The starting design is a 64-residue minibinder against outer membrane protein W from Gammaproteobacteria. Its single strand lies between the target's first and last strands, forming backbone hydrogen bonds with both, while two helices cover a neighboring hydrophobic surface. None of these binders has been made or tested, so all structures and outcomes are predictions.

Target sequence: MLKNNTQLGLTFGYMVTDNIGVELLAATPFRHKVTLAGQDIATVHQLPPTLMAQYYFGDKQDKLRPYLGVGVNYTTFFDEKFNDYGKSAGLSNLDLKDSWGVAAQAGMDYNLDEHWMLNMSVWWMNIETKTRFDVAGGPSQSIDTRLDPFVFMFGAGYRF

Starting design: QEYRFPAAAYFQGTPKMVLKFIDRFFAKLIKKADENGNGKITFEEAMEIFAEVEEEVEAEEAAQ

Co-folded model of the target and the binder:
Amino acid sequence: MLKNNTQLGLTFGYMVTDNIGVELLAATPFRHKVTLAGQDIATVHQLPPTLMAQYYFGDKQDKLRPYLGVGVNYTTFFDEKFNDYGKSAGLSNLDLKDSWGVAAQAGMDYNLDEHWMLNMSVWWMNIETKTRFDVAGGPSQSIDTRLDPFVFMFGAGYRF
Amino acid sequence: QEYRFPAAAYFQGTPKMVLKFIDRFFAKLIKKADENGNGKITFEEAMEIFAEVEEEVEAEEAAQ
């Protein structure tokens, strides 16, 4: 579960036509706490680069331009660490596998002038990984983990 | 050709958490615009509200 996680999301977009665009999400790494039975046991960092194809409604001169998009998410994990509670429970060697999945978005641009805009969007990303770890006195474990996060973004952008 | 470079704050979570976030975010924006008396919000005020709502939603989910 995410905590205190107002983070900076950057995207790079290109309008292929007046109504069709492509967008690459390049967010700063997410820090996640991992829980078992309601107890925090580990932390993990996540980078979810996502490439989208988008359809923008209306005309490019419109003040408000809603859009929908679909695409592909690639997520890699790093700095997987059990906390002291997890270690005291005999857990070690935490590893999460990379994930490929589909993604969807809905958003809008509100054009302030010819260059500046406000942007908001909601994204869904299919992120499924395998969580691997060792348990003292037993075999290594591997569990399927489905994250499938929703993301709300709000901010400002520049176009040229 | 047109290039876009949005930079945004983001909140990640389950569908329930994100819908709750969106609902509160806009509710607080409307309230703040009313308190300002002119129906306007600065970008800084909006980002402060974003951070406030994030903390509230996360605290409520942790308490369940």

Each trial edits the template, the best design so far. Edited positions belong to the binder.

## Trial 1: positions 10 and 12

Binder Y10 packs against target residues including F30, V151 and M153 and hydrogen-bonds to T28's backbone, while binder Q12 touches F30, P149 and V151. What follows from Y to F at position 10 with Q to L at position 12?

The pair is predicted to be severely damaging, leaving no reliable pose. Both edits remove polar groups, but their effects cannot be separated.

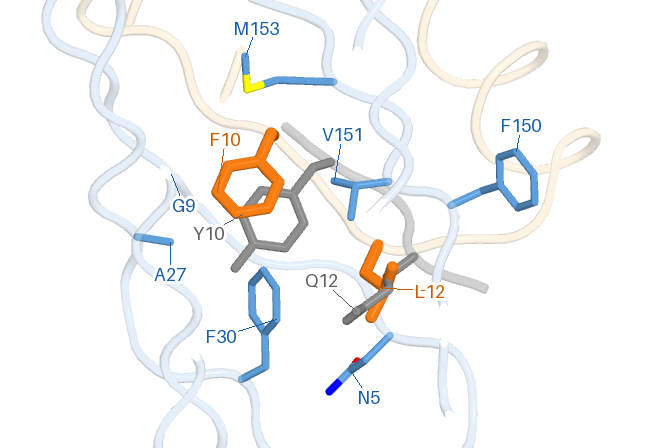
Y to F at position 10 and Q to L at position 12 near target F30, V151 and M153, with old side chains gray, new ones orange and target residues blue. Only one of the repeated predictions is pictured each time, with dashes for its possible hydrogen bonds; the description keeps to bonds found in a majority of the models.

## Trial 2: position 15

P15, in the binder's first helix, rests on target F150. How does P to R at position 15 fare?

The calculation strongly favors it, and this becomes the template. Arginine touches the same F150. Its long side chain may suit the aromatic ring, though the contacts alone do not explain the gain.

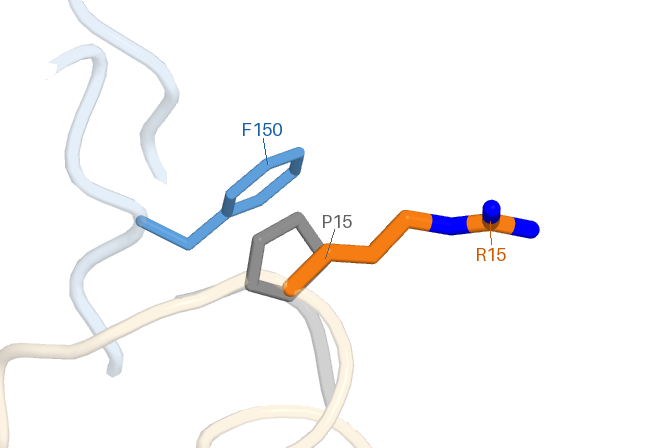
P to R at position 15 beside target F150.

## Trial 3: position 50

In the second helix, F50 packs against target T6, F152 and F154. What does F to L at position 50 do?

The modelled interaction gets much weaker, and the binder's placement becomes uncertain. Leucine probably fills this aromatic patch less well than a broad ring.

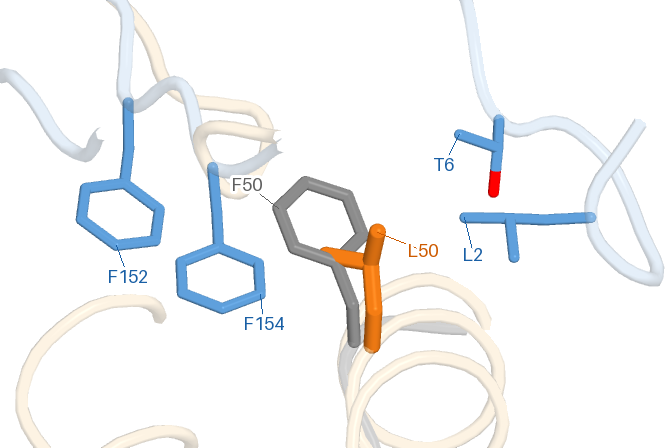
F to L at position 50, overlaid on the earlier pose, near target T6, F152 and F154.

## Trial 4: position 54

E54, also in the second helix, touches and hydrogen-bonds to target T6. What happens with E to F at position 54?

This edit is heavily disfavored, and no dependable pose emerges. Phenylalanine cannot supply that hydrogen bond, a plausible cause.

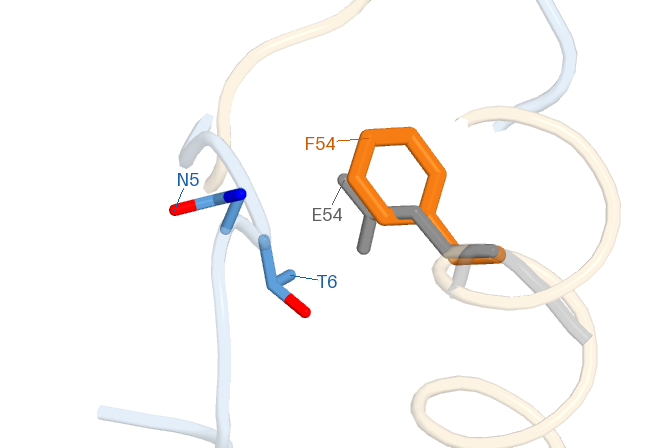
E to F at position 54, overlaid on the earlier pose, near target N5 and T6.

## Trial 5: positions 8 and 31

Strand residue A8 pairs with target G9 and touches M153 and F154; helix residue K31 has no steady target contact. How do A to G at position 8 and K to E at position 31 perform together?

They are predicted to be highly advantageous, and both enter the template. G8 keeps only the backbone pairing, and E31 makes no lasting contact. Binder Q12 gains a hydrogen bond to target H32, while binder Y10 stops packing on Q7. Glycine may let the strand settle differently, but neither edit is tried alone.

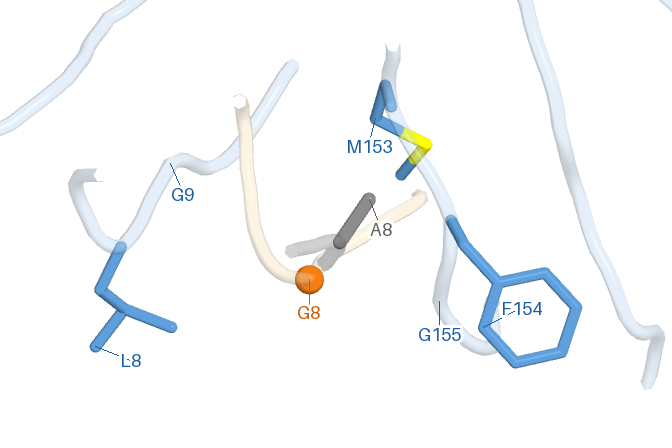
A to G at position 8 among target G9, M153 and F154.

## Trial 6: positions 3 and 13

Y3 touches target Y14 and F160 and pairs with F160's backbone; binder G13 pairs with target F150. What comes of Y to H at position 3 plus G to P at position 13?

The calculation strongly disfavors the combination and cannot place it reliably. Proline is the likelier cause, since it lacks the backbone NH used in strand pairing.

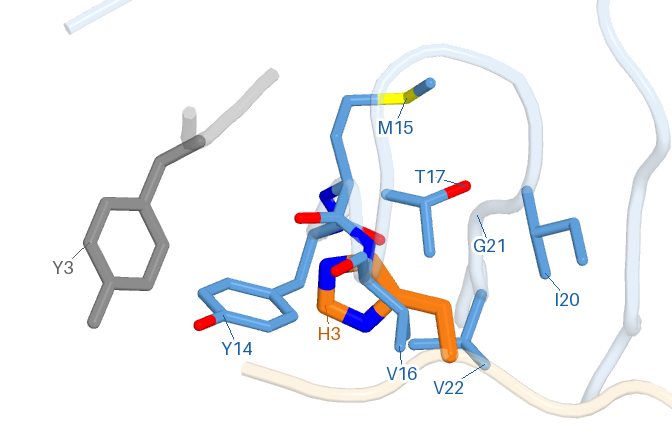
Y to H at position 3, overlaid on the earlier pose, near target Y14, M15 and V16.

## Trial 7: position 50

In this template, F50 lies against target F152 and F154. How does F to M at position 50 compare?

The modelled interaction gets weaker. Methionine reaches both rings, but binder Q12 loses its bond to target H32. Together with the leucine result, this suggests that aromatic shape matters beyond hydrophobicity.

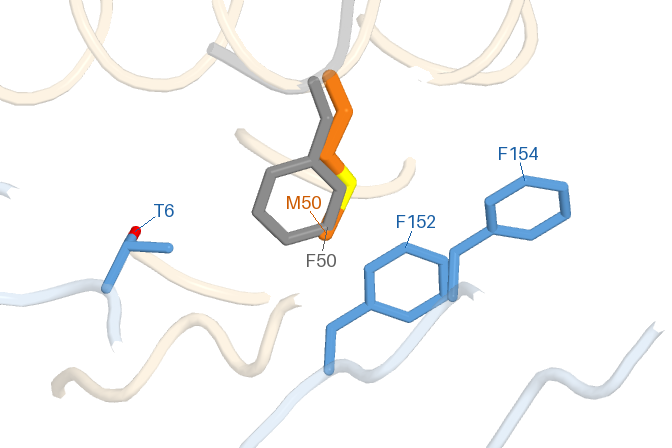
F to M at position 50 beside target F152 and F154.

## Trial 8: position 12

Q12 pairs with target N5, packs on F30, P149 and V151, and hydrogen-bonds to H32 and Q46. What is the effect of Q to E at position 12?

It is predicted to be tolerated, and the template stays. Glutamate, similar in shape, keeps these contacts except the H32 bond, which appears dispensable.

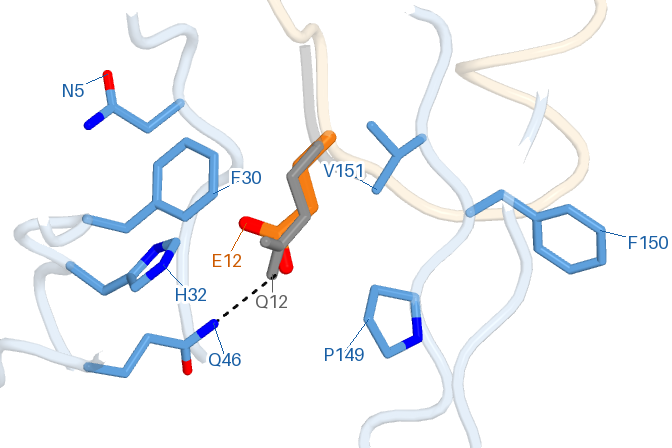
Q to E at position 12 near target F30, H32 and Q46.

## Trial 9: position 55

E55, in the second helix, only grazes target K3. Where does E to M at position 55 lead?

The modelled interaction hardly changes. Methionine finds no steady partner, so this position probably contributes little.

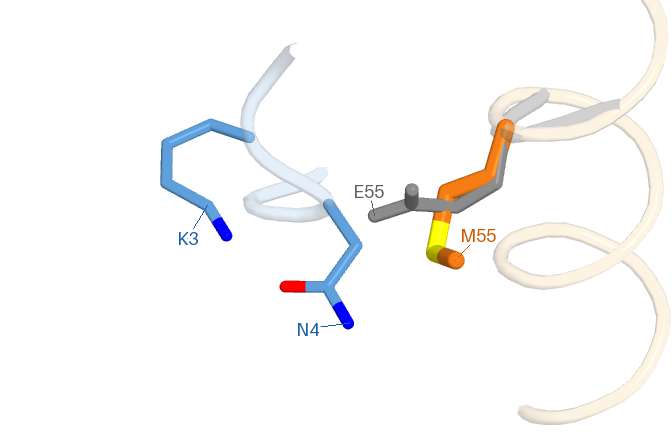
E to M at position 55 near target K3 and N4.

## Trial 10: positions 7 and 13

Binder A7 and G13 pair with the backbones of target A156 and F150, respectively. What results from A to V at position 7 with G to W at position 13?

Severe damage is predicted, with no trustworthy pose. Added bulk may crowd the paired strands, though either edit could be responsible.

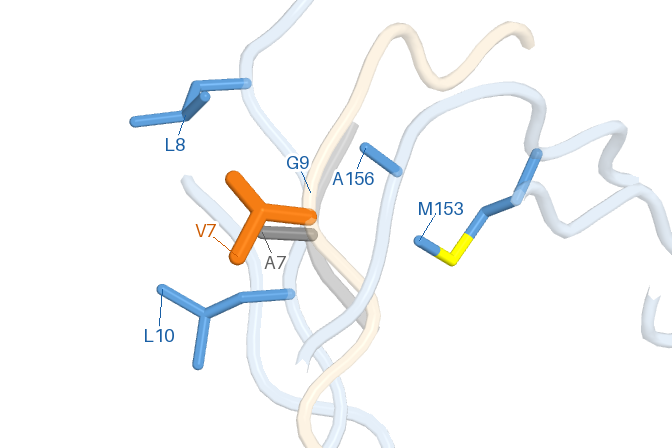
A to V at position 7 near target L10, M153 and A156.

## Trial 11: position 3

Y3 sits against target Y14 and F160. How is Y to F at position 3 received?

The calculation is essentially indifferent. Phenylalanine keeps the packing and backbone bond, so the hydroxyl seems unnecessary. Binder E2 loses its salt bridge to target R159 at no evident cost.

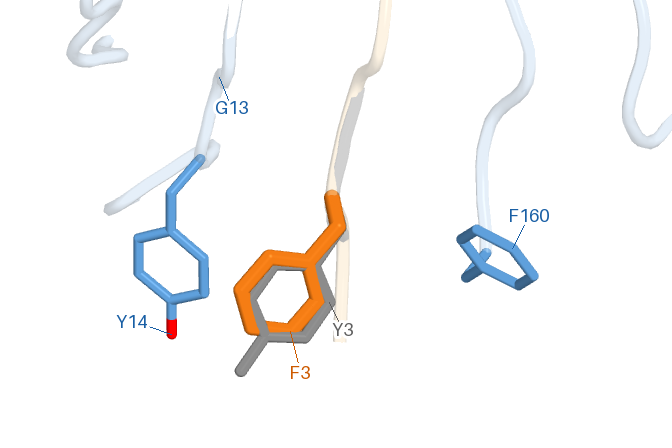
Y to F at position 3 beside target Y14 and F160.

## Trial 12: positions 3 and 12

Y3 contacts target Y14 and F160, while Q12's partners include target N5, F30, H32 and Q46. What about Y to H at position 3 with Q to S at position 12?

Together they are predicted to be tolerated. Histidine keeps tyrosine's contacts and adds a hydrogen bond to F160's backbone; serine touches only V151. Q12's network therefore looks optional, and proline becomes a stronger suspect in trial 6.

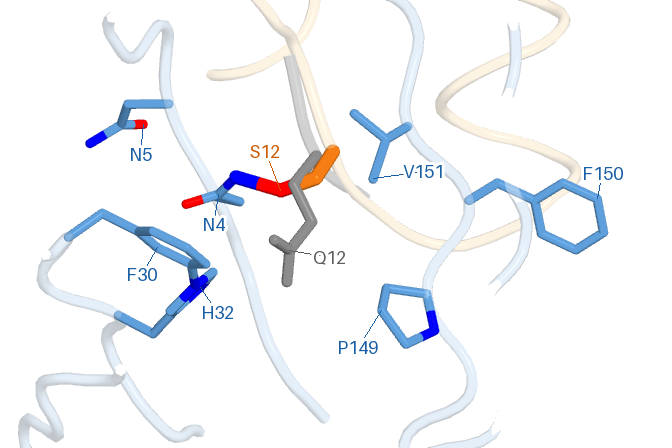
Q to S at position 12 near target F30, H32 and V151.

## Trial 13: positions 11 and 18

Strand residue F11 touches target N5 and pairs with F152; helix residue V18 packs on target F150. How do F to N at position 11 and V to I at position 18 turn out?

The modelled interaction weakens sharply, and the pose is uncertain. Replacing a large hydrophobic ring with a polar group is the more drastic edit, but isoleucine may contribute.

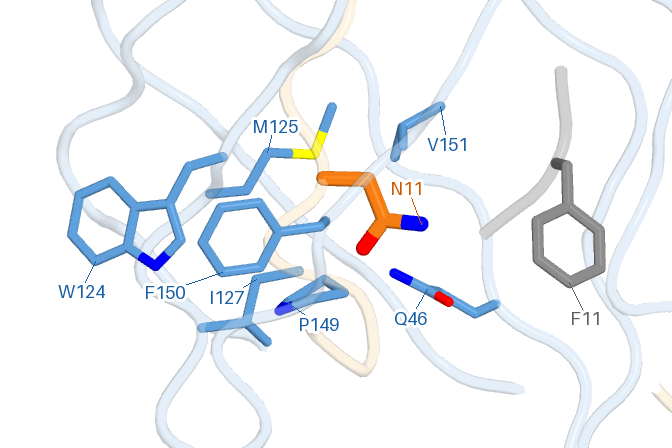
F to N at position 11, overlaid on the earlier pose, near target P149, F150 and V151.

## Trial 14: positions 5 and 11

F5 packs on target F12 and pairs with Y158; F11 contacts target N5 and F152. What follows from F to L at position 5 with F to A at position 11?

The pair is strongly disfavored by the calculation. Both backbone pairings survive, and leucine touches target L10 and F12, but alanine loses N5. Removal of F11, shared with trial 13, is a likely but unisolated cause.

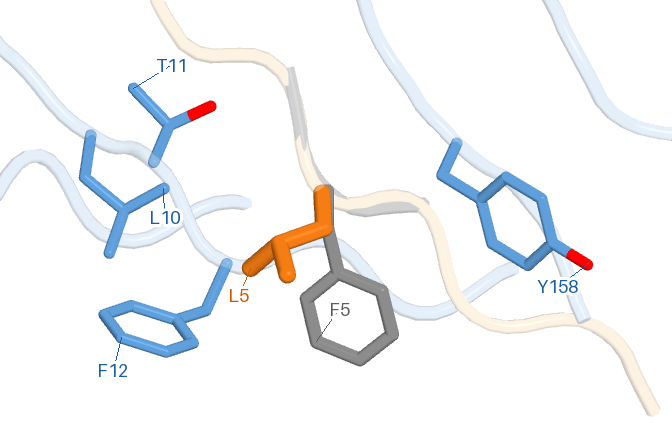
F to L at position 5 beside target L10 and F12.

## Trial 15: position 2

E2 pairs with target M15, packs on M15 and R159, and forms a salt bridge with R159. What does E to Y at position 2 bring?

The predicted effect is negligible. Tyrosine keeps the pairing and packing, adds contact with target K60 and hydrogen-bonds to R65. The salt bridge seems expendable.

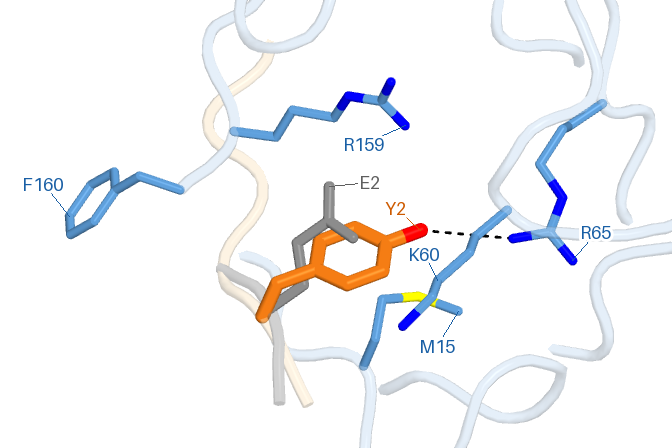
E to Y at position 2 among target M15, K60, R65 and R159.

## Trial 16: position 7

A7 bonds to target A156 through its backbone. How does A to P at position 7 fare?

It is predicted to be very damaging, yielding no credible placement. Proline probably interrupts the pairing in mid-strand.

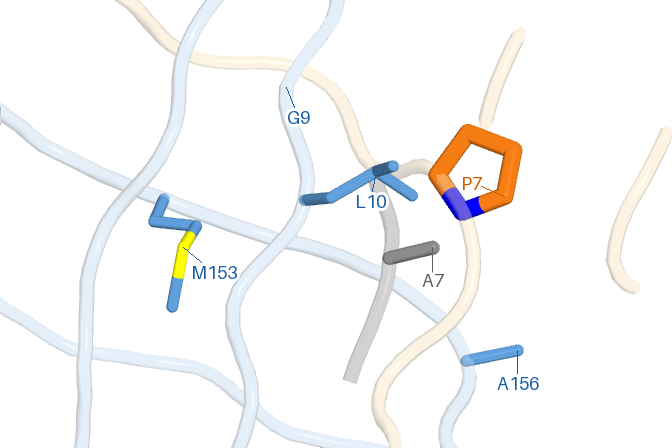
A to P at position 7 near target L10 and A156.

## Trial 17: position 13

Binder G13 pairs with target F150 at the strand's end. What happens with G to S at position 13?

The calculation disfavors it, although the F150 bond remains. Every variant replacing this glycine does worse, suggesting that the site needs its small size or backbone flexibility.

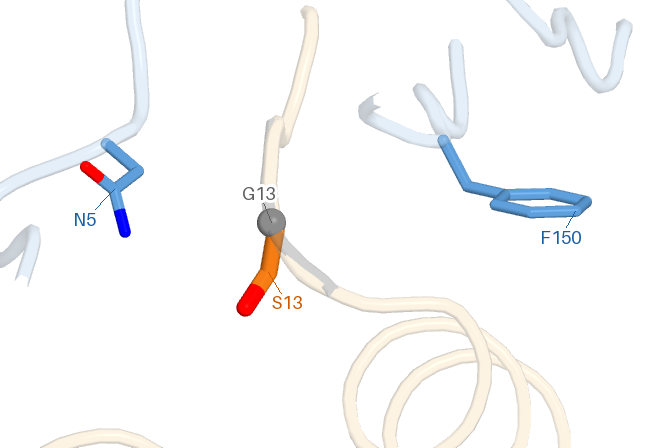
G to S at position 13 near target N5 and F150.

## Trial 18: position 3

Y3's ring meets target Y14 and F160. What is the outcome of Y to L at position 3?

The modelled interaction holds about steady. Leucine retains the packing and backbone bond, so a ring appears unnecessary here.

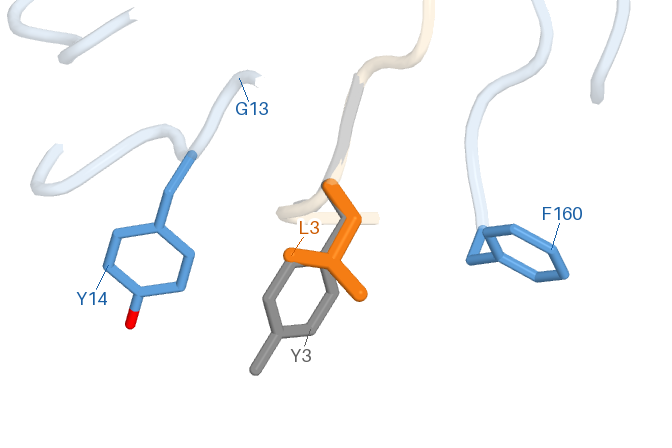
Y to L at position 3 beside target Y14 and F160.

## Trial 19: positions 2 and 5

E2 contacts target M15 and R159, and F5 contacts target F12 and Y158. How do E to G at position 2 and F to W at position 5 compare?

The combination is predicted to be tolerated, without displacing the template. Glycine keeps only its backbone bond to M15, while tryptophan retains phenylalanine's contacts and reaches target F160. The effects may both be small or may offset each other.

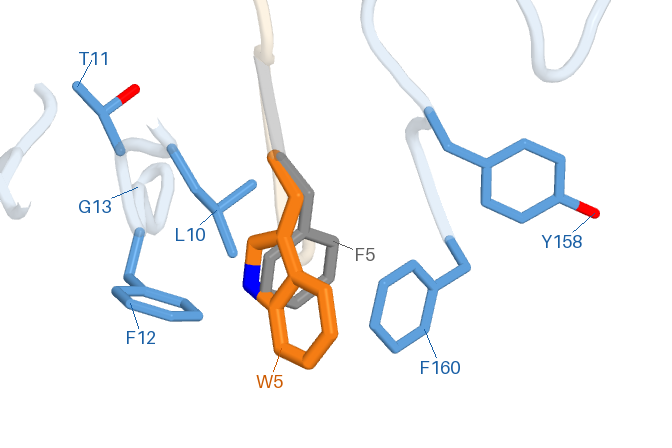
F to W at position 5 near target F12, Y158 and F160.

## What the target wants

The best design comes from trial 5 and is predicted to bind far better than the start. It carries P to R at position 15, A to G at position 8 and K to E at position 31.

Final design: QEYRFPAGAYFQGTRKMVLKFIDRFFAKLIEKADENGNGKITFEEAMEIFAEVEEEVEAEEAAQ

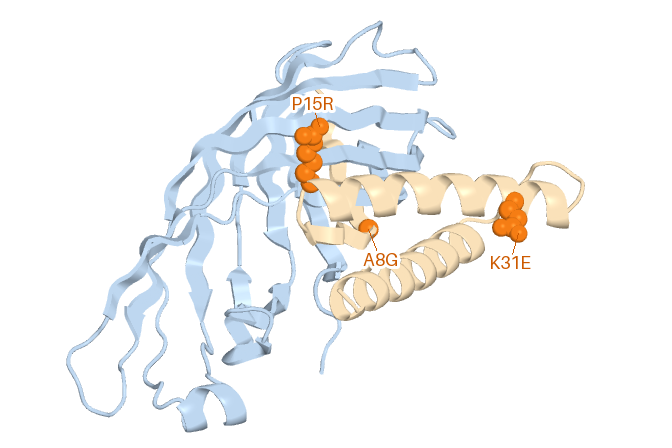
The final complex, with the target pale blue, the binder pale orange and the changed side chains as orange spheres.

The predictions favor an unbroken binder strand paired along both sides, with alanine at position 7 and glycine at 13. Glycine at 8 is favored in combination with glutamate at 31. Binder Y10 and F11 look worth keeping, though neither is edited alone. Binder R4, never varied, forms salt bridges with target E23 and D109.

In the helices, the calculation favors arginine at 15 against target F150, phenylalanine at 50 against F152 and F154, and hydrogen-bonding glutamate at 54 beside T6. Positions 2, 3 and 55 appear permissive, and position 12 accepts the polar replacements tried.

The predictions argue against proline in the paired strand, a side chain at 13, stripping the ring from 11 or 50, and phenylalanine at 54.